# Fitting a minibinder to ATP synthase subunit delta

The surface we are looking at is a mostly hydrophobic strip. Leucines and isoleucines line its floor, a tyrosine lies near one end, and a loop presents an isoleucine at the other. Along its rim sit polar residues, including an arginine and a lysine. It belongs to ATP synthase subunit delta from an unclassified Candidatus Aminicenantes, and a 71-residue minibinder covers it with two helices.

Here is the target: MRNLLLVKRYSEGLVKALESRQEFSRVYQELQTFQKILQNYPQLDRLLVTPILSPNKRREIARSLFQLWPEISDKTKRFLLLLIENGRVDILPEILAYLPDIWNEEKGIVTFDVYSVIDLTSEEKKKLQEKLARLEGAPVDVRFHLDPGLIGGISVRKGNIIYDLSLQGCLQRLKESLIKG

And here is the starting binder: DDEEEEKRFQIGILKFAIRPIDELMAEVRYLIYEAEKKGETELAEYLRNMLRDLEDDREELKSRLEEVESD

Here is the predicted structure of the unmutated complex.
Amino acid sequence: MRNLLLVKRYSEGLVKALESRQEFSRVYQELQTFQKILQNYPQLDRLLVTPILSPNKRREIARSLFQLWPEISDKTKRFLLLLIENGRVDILPEILAYLPDIWNEEKGIVTFDVYSVIDLTSEEKKKLQEKLARLEGAPVDVRFHLDPGLIGGISVRKGNIIYDLSLQGCLQRLKESLIKG
Amino acid sequence: DDEEEEKRFQIGILKFAIRPIDELMAEVRYLIYEAEKKGETELAEYLRNMLRDLEDDREELKSRLEEVESD
Repeated sequence: MRNLLLVKRYSEGLVKALESRQEFSRVYQELQTFQKILQNYPQLDRLLVTPILSPNKRREIARSLFQLWPEISDKTKRFLLLLIENGRVDILPEILAYLPDIWNEEKGIVTFDVYSVIDLTSEEKKKLQEKLARLEGAPVDVRFHLDPGLIGGISVRKGNIIYDLSLQGCLQRLKESLIKG
Repeated sequence: DDEEEEKRFQIGILKFAIRPIDELMAEVRYLIYEAEKKGETELAEYLRNMLRDLEDDREELKSRLEEVESD
């Protein structure tokens, strides 16, 4: 059972400390690299979460590990140290999955999830993204999902709320265009 | 050279990971001794399983280190 509140709190804390899109991209990539290290060295992953280690010992391990990676940015180093000290590197995969959503929310980028029965072409994806951005009057990030069990061919979601009323007419026209093509 | 830099990183992280595992194994052995002295049989068995897992982890890291260094 995951503690989603904990994942959200760490993710929000990190995003609020980041000052630009460039810094976000760098920190995000560095965290992905660290996750790959843990995947490639599962013995280290297990070591960092064992209840036998004290927070002081975890801190020593983390600092020595960062010496192997001198290019790591200070903000990534501090965030990883916080996770390691608290024995929470186990939630890093969920943090990474959630970070882009938290960043978009902070920057006013509207996230849509589009579910379709068949794989949309690149042109169809671009057209849909452009139409959603016009309807929202804001930048959008559209994530595409294949769902062969879907009735009606396409479903569009904005966060947890299925429809904004301003979107209903456009979504119906898009569904009709995709079905006719 | 990216290939040599990756090999150096692999060797560094493998050697680095083995030392804390050895230190932790020593601590777990002491905790087993204390648990057995107090008659805490379930705790002692849990700790013995943890020690076995640490031994397996150490041996895997050493095997991998030998493989990388022989390259």

Every structure and outcome here is computed rather than measured, with each mutation judged by how a prediction rates the interface.

## D57K

We begin with D57K, which is predicted to bind far more weakly than the start. In the binder's second helix, D57 rests against target Q43 and forms a salt bridge with target R46. With lysine there, the binder cannot be placed reliably. The likely reason is that two positive charges now face each other.

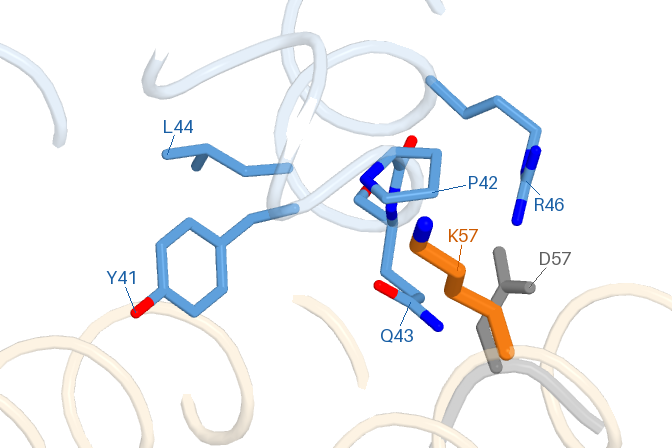
D57K laid onto the earlier pose, with the old side chain gray, the new one orange, and target Y41, P42, Q43, L44 and R46 blue. These views use one predicted model apiece and draw its polar contacts as dashes; the discussion ignores those that don't recur across predictions.

## Q10T

Q10T, in the first helix, scores level with the start, which we keep. Both glutamine and threonine only graze target Y41, so there seems to be little at stake.

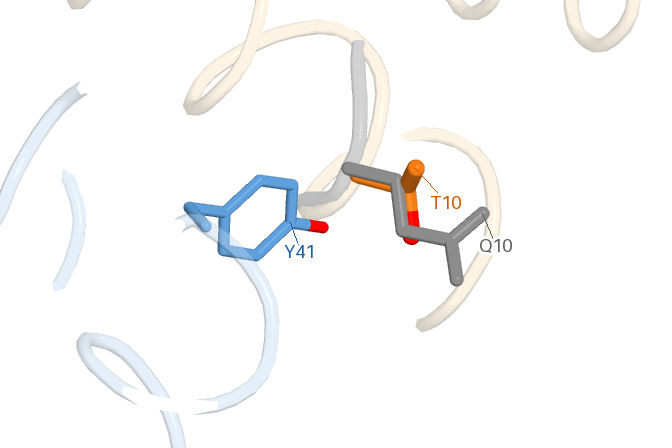
Q10T beside target Y41.

## D57E

D57E brings a large predicted loss against the start. Where aspartate meets target Q43 and R46, glutamate leaves the binding pose uncertain. The charge is unchanged, so perhaps this version of the interface cannot accommodate the extra methylene group.

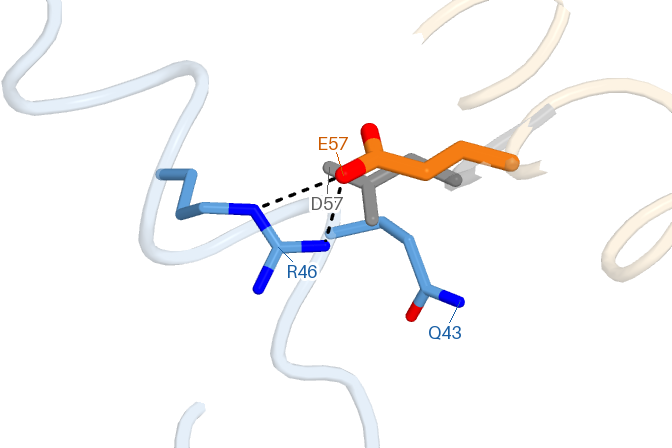
D57E with target Q43 and R46.

## E5Q

With E5Q, predicted binding stays about where it starts. Neither side chain, early in the first helix, holds a steady contact with the target. Binder I21 loses touch with target L47, at no apparent cost.

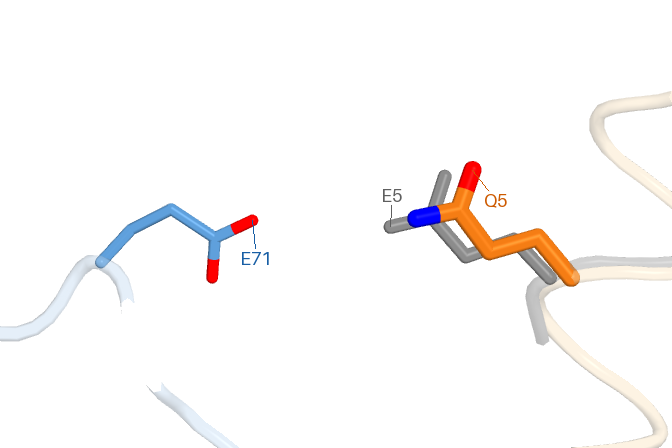
E5Q with target E71.

## E60L

E60L is expected to hurt. In the starting design, this second-helix glutamate just brushes target Q43, and with leucine no dependable pose emerges. A greasy side chain may suit this polar rim poorly.

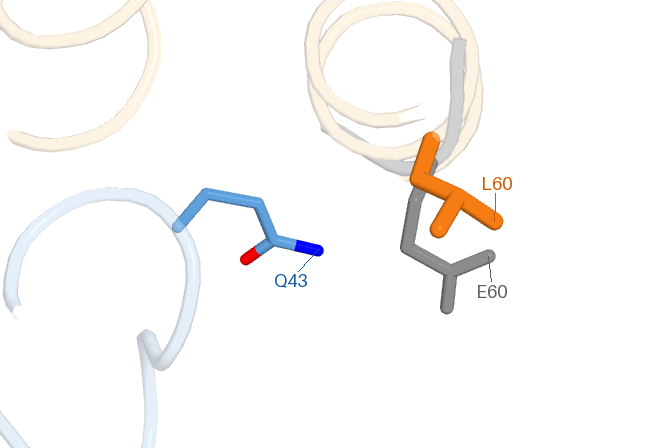
E60L near target Q43.

## E60H

At the same position, E60H scores about the same as the start. Histidine lies against target Q43 and hydrogen bonds to it, which fits a preference for polar residues here. Notice that an added hydrogen bond need not bring a predicted gain, and we stay with glutamate.

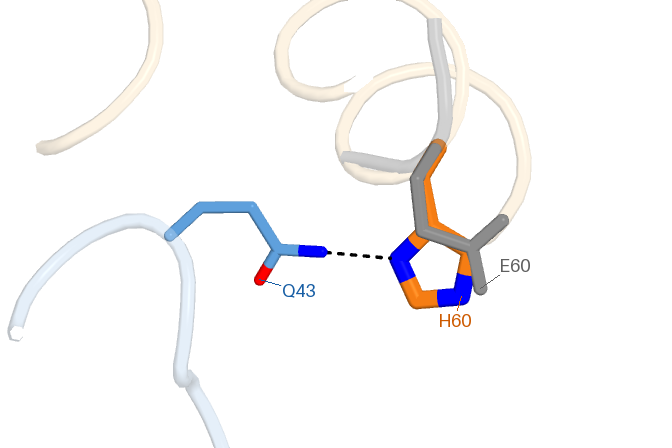
E60H near target Q43.

## I13K

I13K scores far below the start. From the first helix, I13 nestles among target Y41, L44, L65 and L68, whereas the lysine design has no clear placement. Burying a charge among those side chains probably costs too much, since lysine must shed its water without finding a partner.

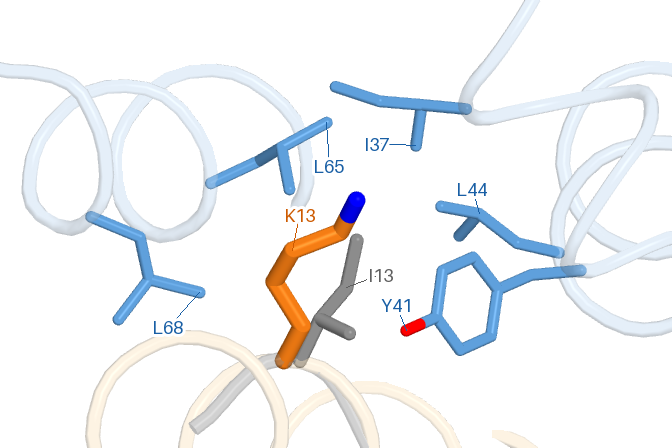
I13K laid onto the earlier pose, among target I37, Y41, L44, L65 and L68.

## E27V

E27V is predicted to bind more weakly than the start. The first-helix glutamate only skims target I52, and with valine the pose becomes uncertain. So faint a contact does not explain the loss, though valine's poor fit in helices might contribute.

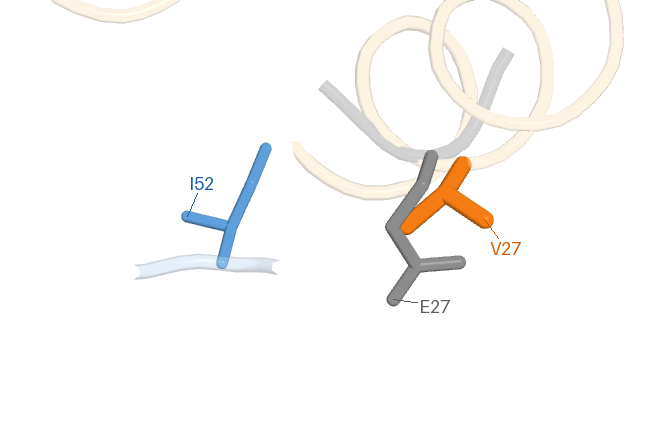
E27V beside target I52.

## R64D

For R64D, the predicted loss is large. Binder R64, in the second helix, hydrogen bonds to the backbone of target N40 and leans on Y41. The aspartate design has no trustworthy pose. Its short, acidic side chain presumably can neither donate that bond nor cover the ring.

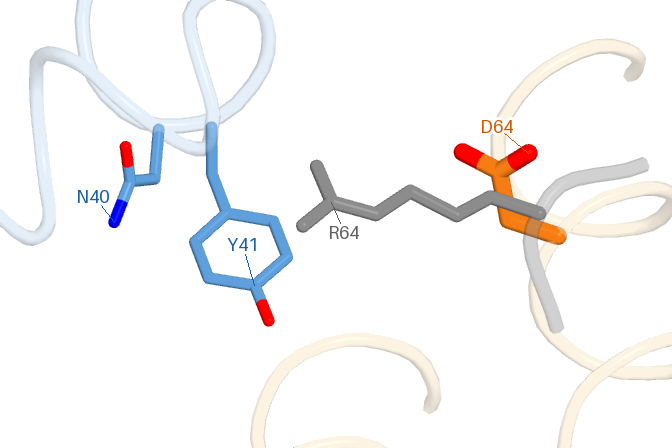
R64D with target N40 and Y41.

## A17L

A17L is predicted to bind far more tightly than the start, and it becomes the best design so far. Alanine at this first-helix position makes no lasting contact, while leucine reaches target L44 on the hydrophobic floor, plausibly filling an empty space.

Other contacts shift as well. Binder L24 picks up target L53, binder E27 settles against target I52, and binder I21 trades target L47 for Q43. Some of the benefit may therefore come from how the whole helix sits.

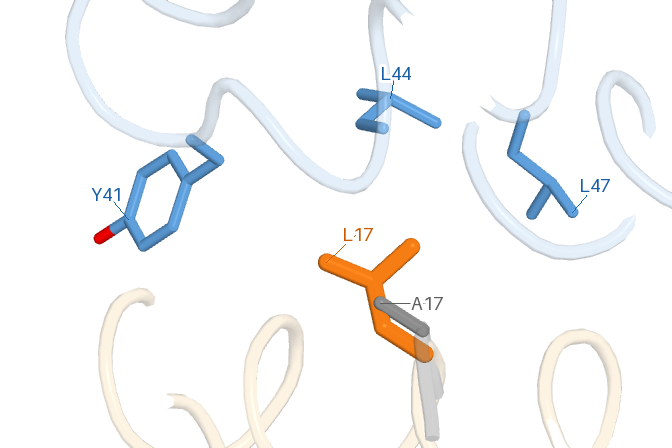
A17L among target Y41, L44 and L47.

## F16L

Added to A17L, F16L scores above the best design so far, and we carry both mutations forward. Phenylalanine touches target I61, S64, L65 and L68. Leucine keeps all but I61, and binder I21 regains target L47. A smaller hydrophobic side chain may let the first helix settle more comfortably.

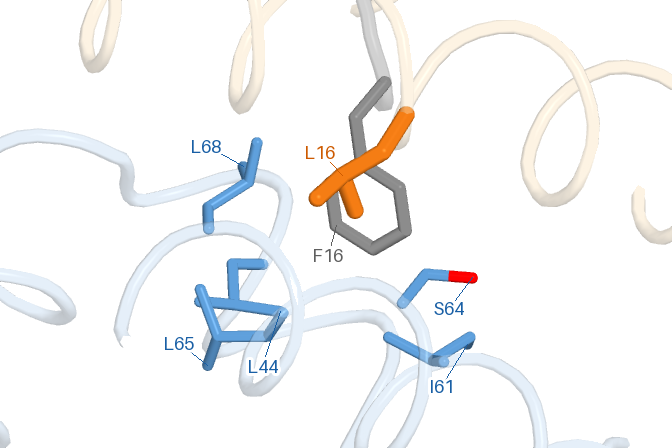
F16L with target L44, I61, S64, L65 and L68.

## L61F

L61F is expected to hurt badly relative to the double mutant. Binder L61, in the second helix, sits against target Q43, and with phenylalanine the complex is no longer predicted reliably. The rigid ring may be too bulky for this spot.

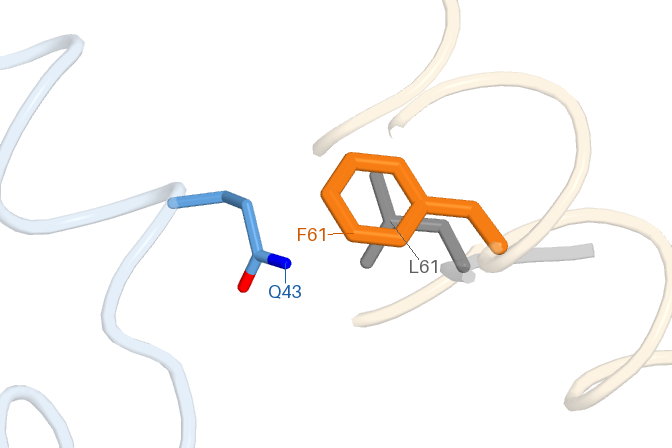
L61F beside target Q43.

## D57E with A17L and F16L

D57E comes up again, and this time it scores level with the best design so far. Glutamate keeps the contact with target Q43 and the salt bridge to R46, adding a backbone hydrogen bond with Q43 and packing against R46. Binder L24 also reaches target T50, and binder L54 reaches target R46.

We keep aspartate, but remember that this mutation is a large predicted loss in the starting design. The two new leucines may anchor the binder well enough to tolerate the longer side chain.

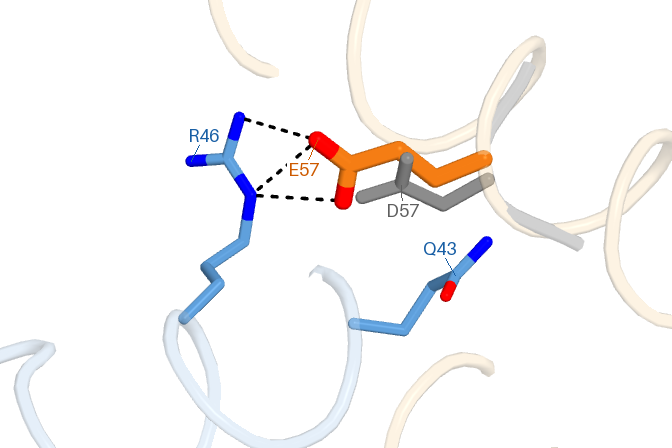
D57E in the double mutant, with target Q43 and R46.

## I13M

I13M leaves predicted binding essentially unchanged and is not kept. In the best design so far, I13 touches target Y41 and L65, and methionine adds L68. Meanwhile, binder L17 gains target Y41 and binder I21 loses target Q43. Together with the lysine result, this suggests that hydrophobic character matters more here than exact shape.

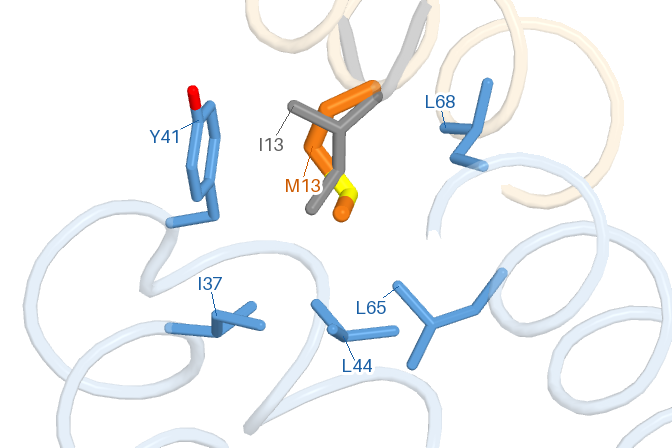
I13M among target I37, Y41, L44, L65 and L68.

## G12Y

G12Y scores far below the best design so far. The first-helix glycine scarcely meets target L68, while tyrosine lies against it and hydrogen bonds to target Q67 and the backbone of S64. But binder L16, I21 and L24 lose target L68, Q43 and L53, respectively. The large ring probably pushes the helix out of its seat, outweighing the local additions.

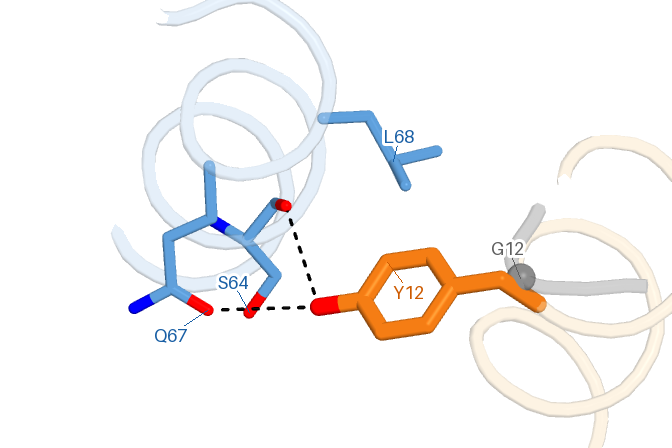
G12Y with target S64, Q67 and L68.

## L24T

L24T brings neither a predicted gain nor a loss, so leucine stays. From the first helix, it covers I52 and L53 in the target's loop, and threonine retains only I52. Binder V28 also replaces binder L31 against I52, suggesting that this end of the interface can pack in more than one way.

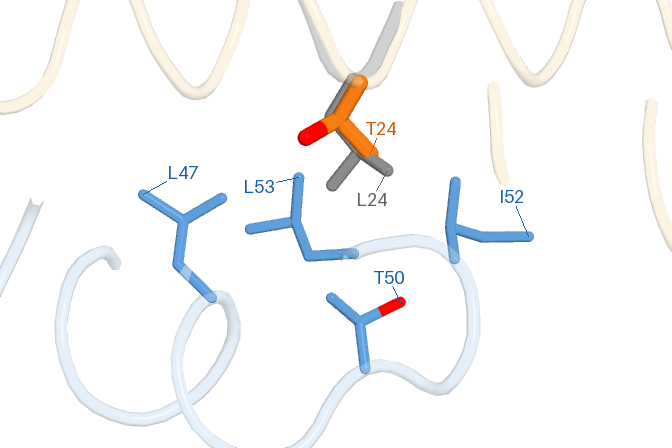
L24T with target L47, T50, I52 and L53.

## The final design

The best design overall carries A17L and F16L. It has a confidently modelled interface and is predicted to bind far more tightly than the start.

Its sequence is: DDEEEEKRFQIGILKLLIRPIDELMAEVRYLIYEAEKKGETELAEYLRNMLRDLEDDREELKSRLEEVESD

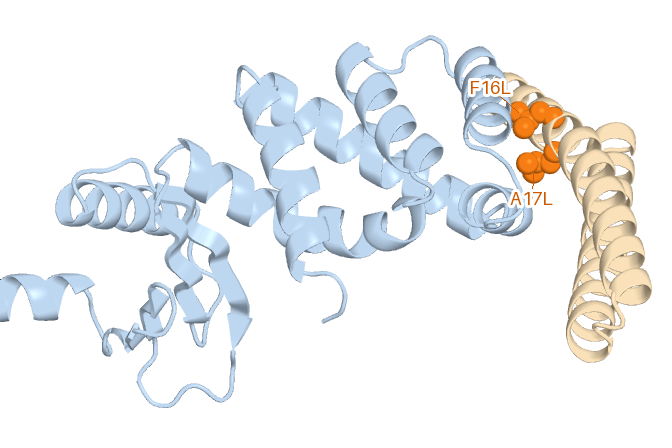
The final complex, with the target pale blue, the binder pale orange, and binder L16 and L17 as orange spheres.

## What this target wants

The predictions favor a hydrophobic face on the binder's first helix, made of F9, I13, L14, L16, L17, P20, I21 and L24. Leucine is preferred over alanine at 17, where it reaches target L44, and over phenylalanine at 16. Position 13 accepts isoleucine or methionine, and position 24 tolerates threonine.

At the rim, they favor an acid at binder position 57 facing target R46, with aspartate the safer choice, along with leucine at 61 against target Q43 and arginine at 64 against target N40 and Y41. Binder E23 pairs with target K57, although no mutation tests that pairing.

They argue against lysine at binder positions 13 or 57, aspartate at 64, bulky rings at 12 or 61, valine at 27 and leucine at 60. Above all, they favor filling the hydrophobic floor while preserving the packing along the rest of the helix.